Substitutions in a minibinder for CheW

The target was the chemotaxis protein CheW from Alteromonadales.

Target sequence: MSESGALIKEIEDDSVWLQYLTFHLDSDILGVELKEIKEVLEVKELTILPRTPDYMRGVTNLRGQLIPVIDLKSKFGMGLTEFTIDTCVIIVEITVNDEIMSVGALVDSVRGVVEFTQSAIDPAPKMGSSIDVRFILGMGKHDNEFFSILDIPALFTIEELSAGEAMGPVSSQIN

Starting binder: QDAEELAEEMLEALEEGAPIDELEEFLEAIFEEAEDEEEWFIALMRLMVDAGENKERLKEVLERIAARQ

A model of the two together, with the target as the first chain:
């Protein structure tokens, strides 16, 4: 016997709207929950830093702060991002040694913001994704397009930022 | 955590207007004291977060070190 209270609870949960910024890495479409994003910027000139992994594309100046810029395609083993008029940096916050700092995620282009309820998000696939499933919270669908929802906190830990596994030529980190 | 202690000393020198050559020496020392890329990365992040008004001087030091390849 179904309960009307259960239906009300489900409707109440569906009343929570989640917003995602969607963007491209090559032909893949990804999304990040908008609340995790401070802002989206065009790419400016980057200062290259010595002895950093190739996915650490450099630093840029944002309102008096130097922001490190991380190449998401490179981090996922998809090669280095080519800078074009569409290239963007998505600014997020991370914790480093118990301090909050901003980090930029370099992407091929930003698509836009989509909205839907939590119930419209499918679980992360166990197989068939080109991106390491550890960084995928789930799958969204909007206008017959699917996108992978990134787990920004999991991706931007010191351990993941310092790991060279997806860097450059295949051989340098595997030997 | 010697590399982070050197980063704090570099930040003090930066605030006091130390010459670029002295700041380069600090950065080189941080490179040498860092045990791995993670420790170096943490020191860099500290410098970038705390540079404040001195960000352009810090950028100049980083560029000079980068150009020595």
């Amino acid at each position: 016997m179904s309960e009307s209270g259960a239906l009300i609870k489900e409707i109440e949960d569906d009343s929570v709207w989640l917003q995602y910024l969607t963007f491209h890495l090559d032909s893949d479409i990804l999304g990040v929950e908008l609340k995790e994003i401070k802002e989206v910027l065009e790419v400016k000139e980057l200062t290259i830093l010595p002895r950093t992994p190739d996915y650490m594309r450099g630093v840029t100046n944002l309102r008096g702060q130097l922001i490190p810029v991380i190449d998401l395609k490179s981090k996922f083993g998809m090669g280095l991002t080519e800078f074009t008029i569409d290239t963007c940096v998505i600014i997020v916050e991370i914790t480093v040694n118990d301090e909050i700092m901003s980090v930029g995620a370099l992407v091929d282009s930003v698509r836009g913001v989509v909205e839907f309820t939590q119930s419209a998000i499918d679980p992360a696939p166990k197989m068939g994704s080109s991106i390491d499933v550890r960084f995928i919270l789930g799958m969204g669908k909007h206008d017959n397009e699917f996108f992978s929802i990134l787990d920004i906190p999991a991706l931007f830990t010191i351990e993941e930022l310092s790991a060279g596994e997806a860097m450059g030529p295949v051989s340098s980190q595997i030997n | 955590q010697d590399a982070e202690e050197l980063a704090e000393e570099m930040l003090e020198a930066l605030e006091e207007g130390a010459p670029i050559d002295e700041l380069e020496e600090f950065l080189e020392a941080i490179f040498e004291e860092a045990e791995d890329e993670e420790e170096w990365f943490i020191a860099l992040m500290r410098l970038m977060v705390d540079a404040g008004e001195n960000k352009e001087r810090l950028k100049e030091v980083l560029e000079r070190i980068a150009a020595r390849q």

All structures and outcomes described here were computed rather than measured, and real binding may differ.

The first variant, with binder substitutions R46W, E56L and L62P, was predicted to reduce affinity greatly compared with the starting design. R46 had no stable contact, E56 had hydrogen-bonded to target N61, and L62 had rested against target L49. The variant could not be placed reliably. Leucine cannot make that hydrogen bond and proline tends to break helices, but no single substitution could be blamed.

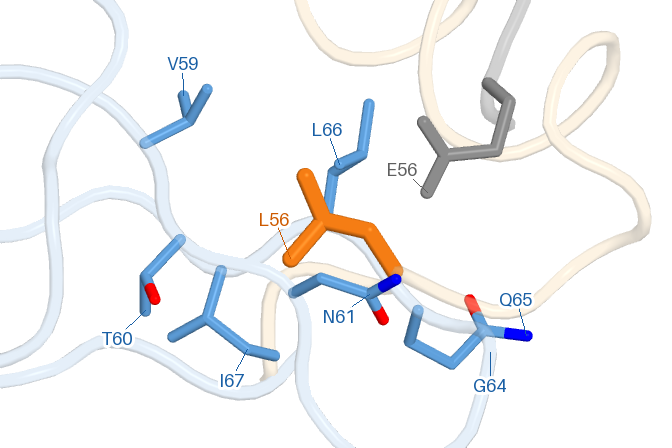
E56L, overlaid on the earlier pose near target V59, N61 and L66, with the old side chain gray, the new one orange and target residues blue. In every panel, a dashed line is a polar contact in that particular model; the text goes by what most predictions agree on, which may be fewer bonds.

The binder carrying L58I underperformed the current lead, still the starting design, in predicted binding. L58 had leaned on target L66, and with isoleucine no dependable pose emerged. Both side chains are hydrophobic and equal in size, so leucine's shape or its greater preference for helices may have mattered.

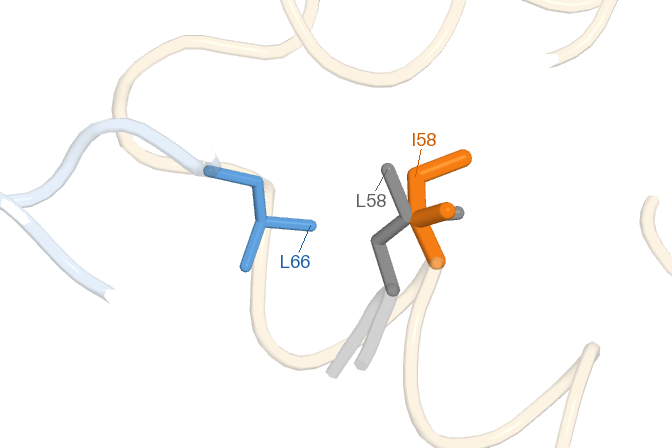
L58I beside target L66.

When L44I, M48F and L58W were introduced together, the modelled complex was weaker. L44 had only grazed target L49 and T52, M48 had lain against target V59 and L66, and L58 had shared that L66 contact. The new pose was uncertain. Two rigid aromatic rings may have crowded this patch, although neither was tested alone.

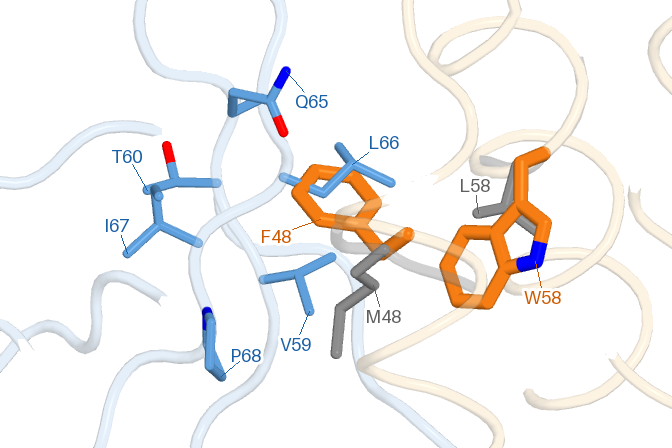
M48F and L58W, overlaid on the earlier pose near target V59, L66 and P68.

W40Y with K55P was predicted to preserve the current lead's affinity. Tyrosine kept tryptophan's contact with target R51 and added T52, but lost the hydrogen bond to the target backbone at P50. Binder position 55 moved from target L66 to G64. Elsewhere, binder E37 reached target P53, and binder M45 traded target P68 for L161. Gains and losses may have cancelled, and neither substitution was kept.

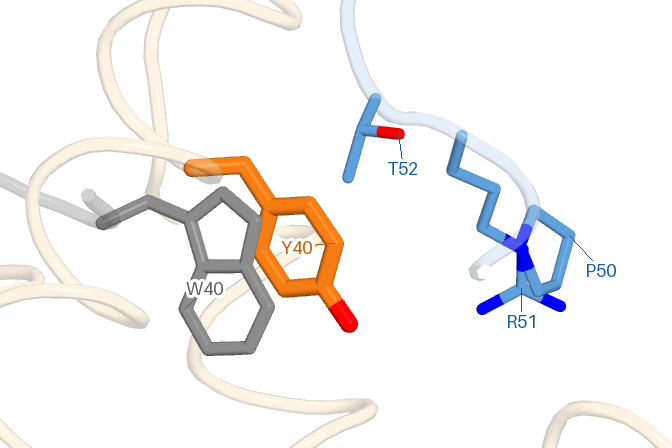
W40Y with target P50, R51 and T52.

A variant bearing M48H and I65V fell short of the current lead in computed binding. M48 had covered target V59 and L66, and I65 had touched target P50, but the variant found no convincing placement. A polar histidine plausibly suited that hydrophobic patch poorly, while the shorter valine may have lost its reach.

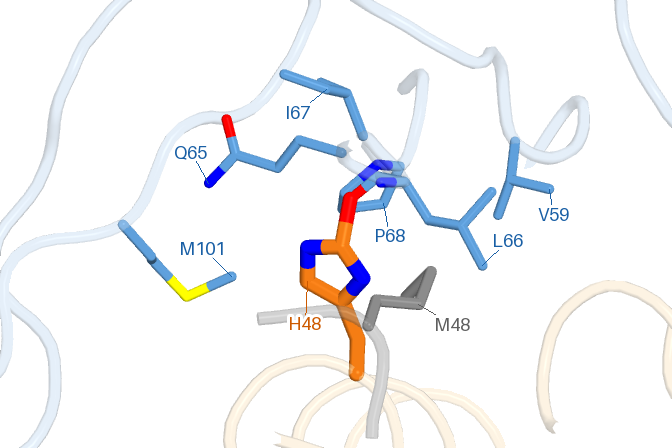
M48H among target V59, L66 and P68.

With L44M alone, the complex was expected to be weaker. Leucine had merely brushed target L49 and T52, yet methionine left the pose unresolved. Such light contacts did not explain the loss; L44 may have supported the binder's own fold.

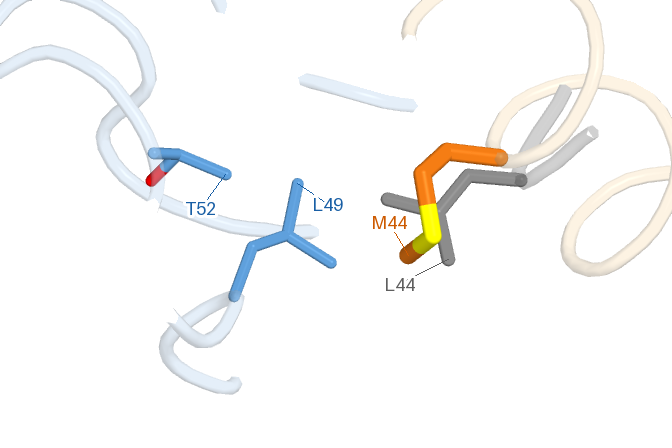
L44M near target L49 and T52.

F31Y, E35R and M45F together were predicted to enhance affinity, and this variant became the current lead. Y31 stayed against target R51 but gave up F31's backbone hydrogen bond to it and the contact with target P50. Binder position 35, in a loop, had no lasting contact before or after. F45 retained methionine's partners, target P68 and M101, and added V96 and V103. Binder E37 also gained target T52 and P53, and binder F41 gained target Y55. A broad ring filling a hydrophobic hollow was an appealing explanation, but M45F was never isolated.

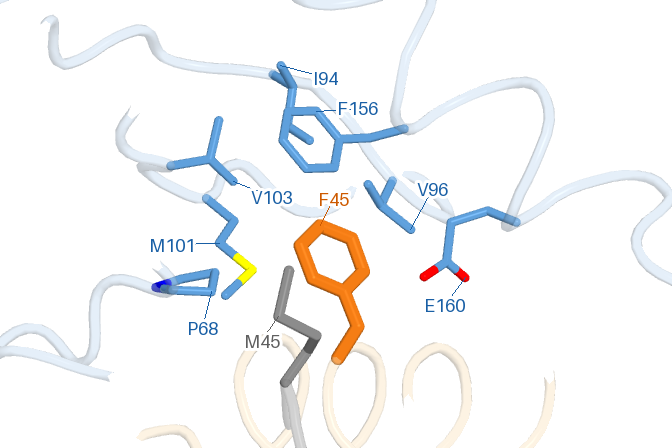
M45F among target P68, V96, M101 and V103.

The binder carrying R35A matched this new lead in predicted binding. Neither arginine nor alanine engaged the target consistently, which suggested that E35R had owed little to the arginine side chain. R35 stayed.

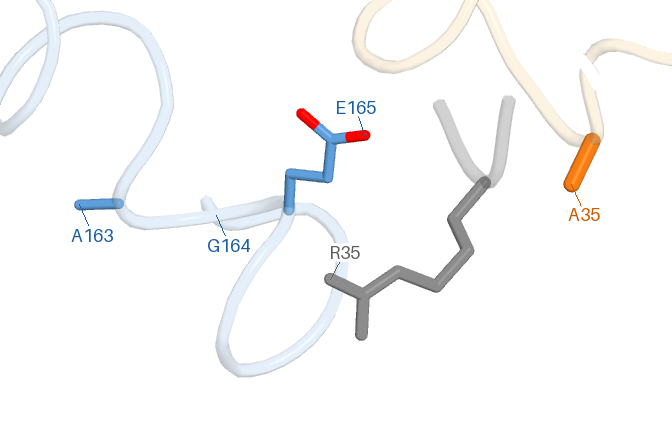
R35A near target A163, G164 and E165.

When E38V, W40Y and V49R were introduced, the modelled complex was about as tight as before, though its pose shifted. Binder position 38 exchanged target P53 for faint contacts with V96 and F156. Y40 preserved tryptophan's contacts with target R51 and T52 and its hydrogen bond to the P50 backbone. R49 replaced valine's contact with target M101 by a salt bridge to E99.

Binder L27 reached target P50, binder E28 formed a salt bridge with target R51, and binder E37 left target T52 and hydrogen-bonded to Y55. However, binder F45 lost target P68 and V96. The polar gains apparently only offset the lost hydrophobic packing, and the variant was set aside.

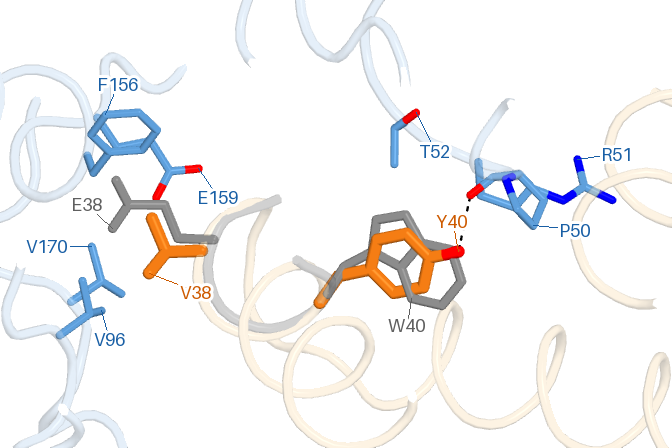
W40Y and E38V near target P50, R51, T52, V96 and F156, with the old binder overlaid on the new pose.

K59L was predicted to leave affinity essentially unchanged. Leucine touched target N61 and L66 just as lysine had, while binder F45 slipped away from target V96. Lysine's hydrocarbon stem could probably do the same job in this pose, and the current lead stood.

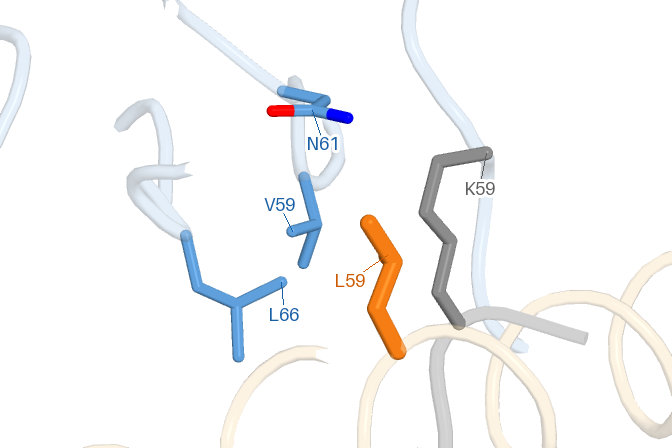
K59L beside target V59, N61 and L66.

The R46Q variant was level with the current lead in computed binding. Arginine had skimmed target N97, and glutamine made no persistent contact. That marginal interaction seemed dispensable, but the substitution offered no gain and was dropped.

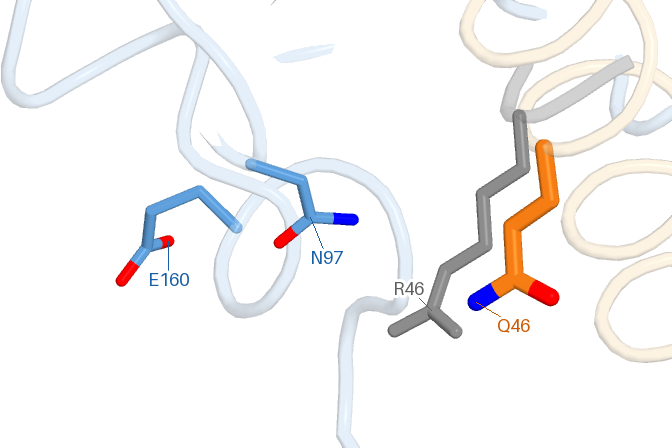
R46Q near target N97 and E160.

When W40Y was introduced by itself, the predicted complex was tighter, and the substitution was carried forward. Tyrosine remained against target R51 and T52 and lost the hydrogen bond to the P50 backbone, while binder E28 gained a salt bridge with target R51. The smaller ring may have let that pair form. The same bridge had appeared with E38V, W40Y and V49R, however, and both earlier combinations containing W40Y had been neutral, so the benefit seemed to depend on the accompanying residues.

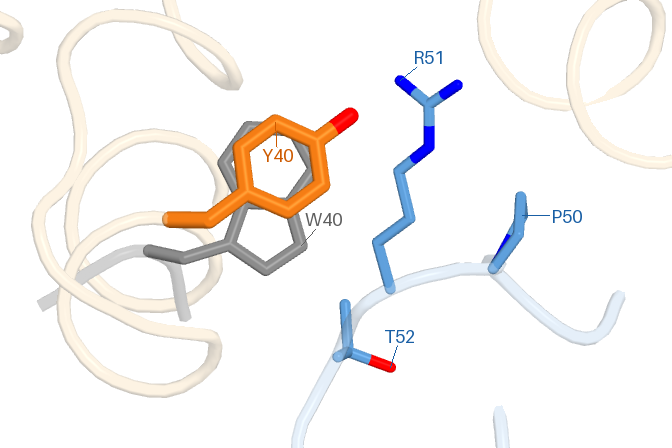
W40Y against target P50, R51 and T52.

E37L was predicted to enhance affinity over that lead, and replaced it. Glutamate had lain along target R51, T52 and P53; leucine settled against P53 and S162 as the pose shifted. Binder E4 gained a hydrogen bond to target N97, binder Y40 recovered its bond to the target P50 backbone, and binder F41 exchanged target I70 for S162. Binder E38 lost target P53, and binder F45 lost target V103. A nonpolar side chain likely suited the proline ring better than a charged one, though the repositioning may have contributed too.

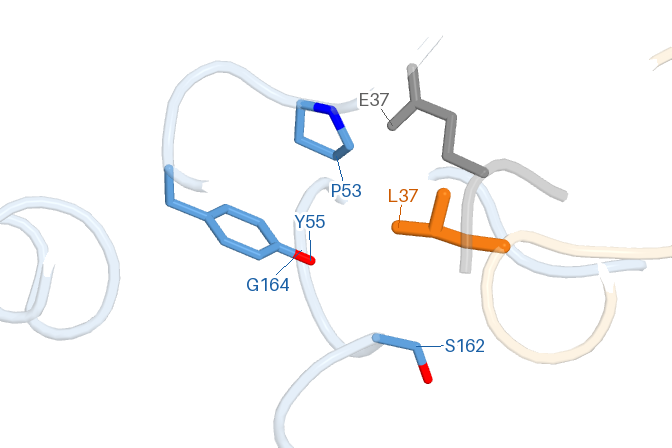
E37L near target P53, Y55 and S162, with the old binder overlaid on the new pose.

The binder carrying E63R performed about as well as the current lead in predicted binding. Glutamate had both rested on and hydrogen-bonded to target T47, whereas arginine hardly reached it. Binder Q69 picked up target P50, perhaps in compensation. E63 was retained.

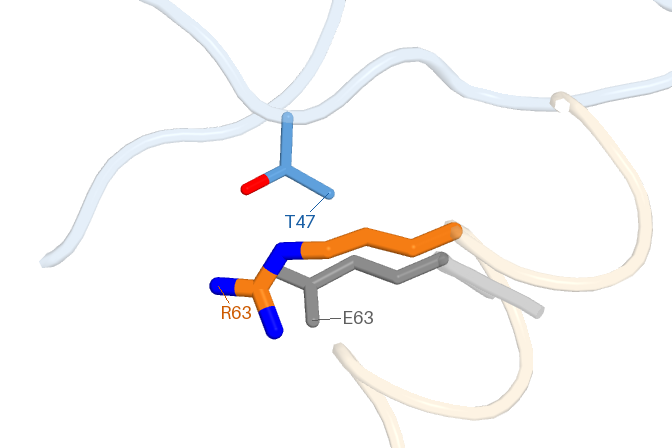
E63R beside target T47.

When K59L and A66V were introduced together, the modelled complex was tighter, and both were kept. In the shifted pose, K59 had touched target T47, and leucine added L66. A66 had touched target I48, and valine added P50. Both therefore extended hydrophobic contact from the binder's fourth helix. K59L's earlier neutral result might point to valine, but that comparison involved a different lead and pose, so the credit could not be divided.

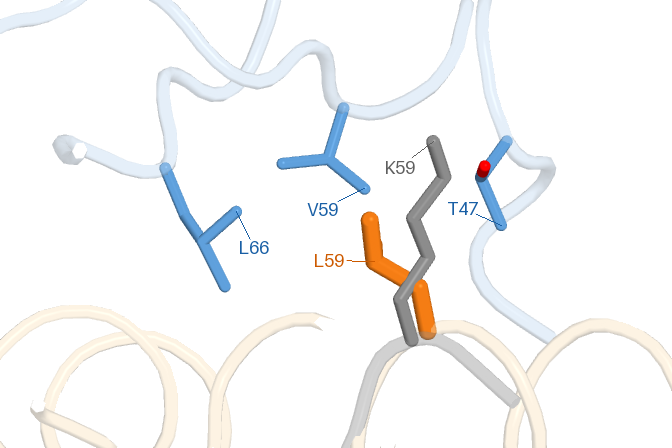
K59L among target T47, V59 and L66.

That variant was the best overall, with a confidently modelled interface and far better predicted binding than the start. It carried F31Y, E35R, E37L, W40Y, M45F, K59L and A66V.

Final binder: QDAEELAEEMLEALEEGAPIDELEEFLEAIYEEARDLEEYFIALFRLMVDAGENKERLLEVLERIVARQ

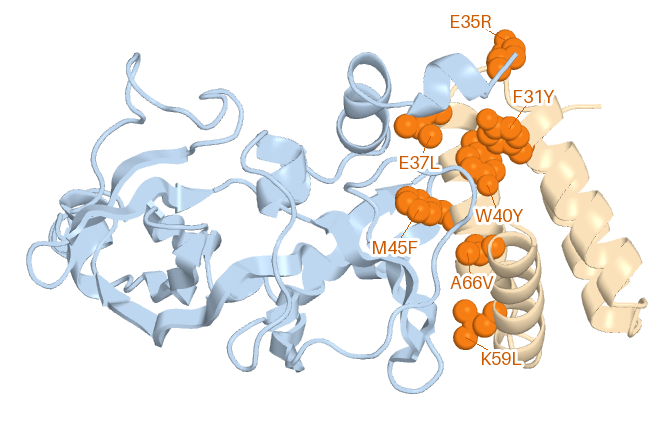
The whole final complex, with the target pale blue, the binder pale orange and side chains that differ from the start as orange spheres.

For this target, the predictions favored a broad hydrophobic face on the binder's third helix. Aromatic F41 lay against target P53, Y55, M56, I158 and L161, and aromatic F45 against target M56, P68, M101 and I158, with binder I42 and V49 alongside. Flexible, nonpolar M48 covered target L49, V59, L66 and P68. Around the target loop from P50 to P53, the favored binder residues were leucine at 37 and tyrosine at 40, with Y31 also meeting target R51.

On the fourth helix, the predictions favored aliphatic side chains at 59, 62, 65 and 66, facing the target stretch from T47 to P50 and target L66. Hydrogen bonds from binder E4 to target N97 and binder E56 to target N61 bordered the interface. The substitutions tried at binder positions 35, 46 and 63 made little difference when introduced alone.

The predictions argued against replacing binder L44 or L58, even conservatively. With less certainty, because these came in combinations, they also disfavored a ring at 48, a shorter side chain at 65, leucine at 56 and proline at 62. New salt bridges brought no predicted gain when they came at the expense of hydrophobic packing.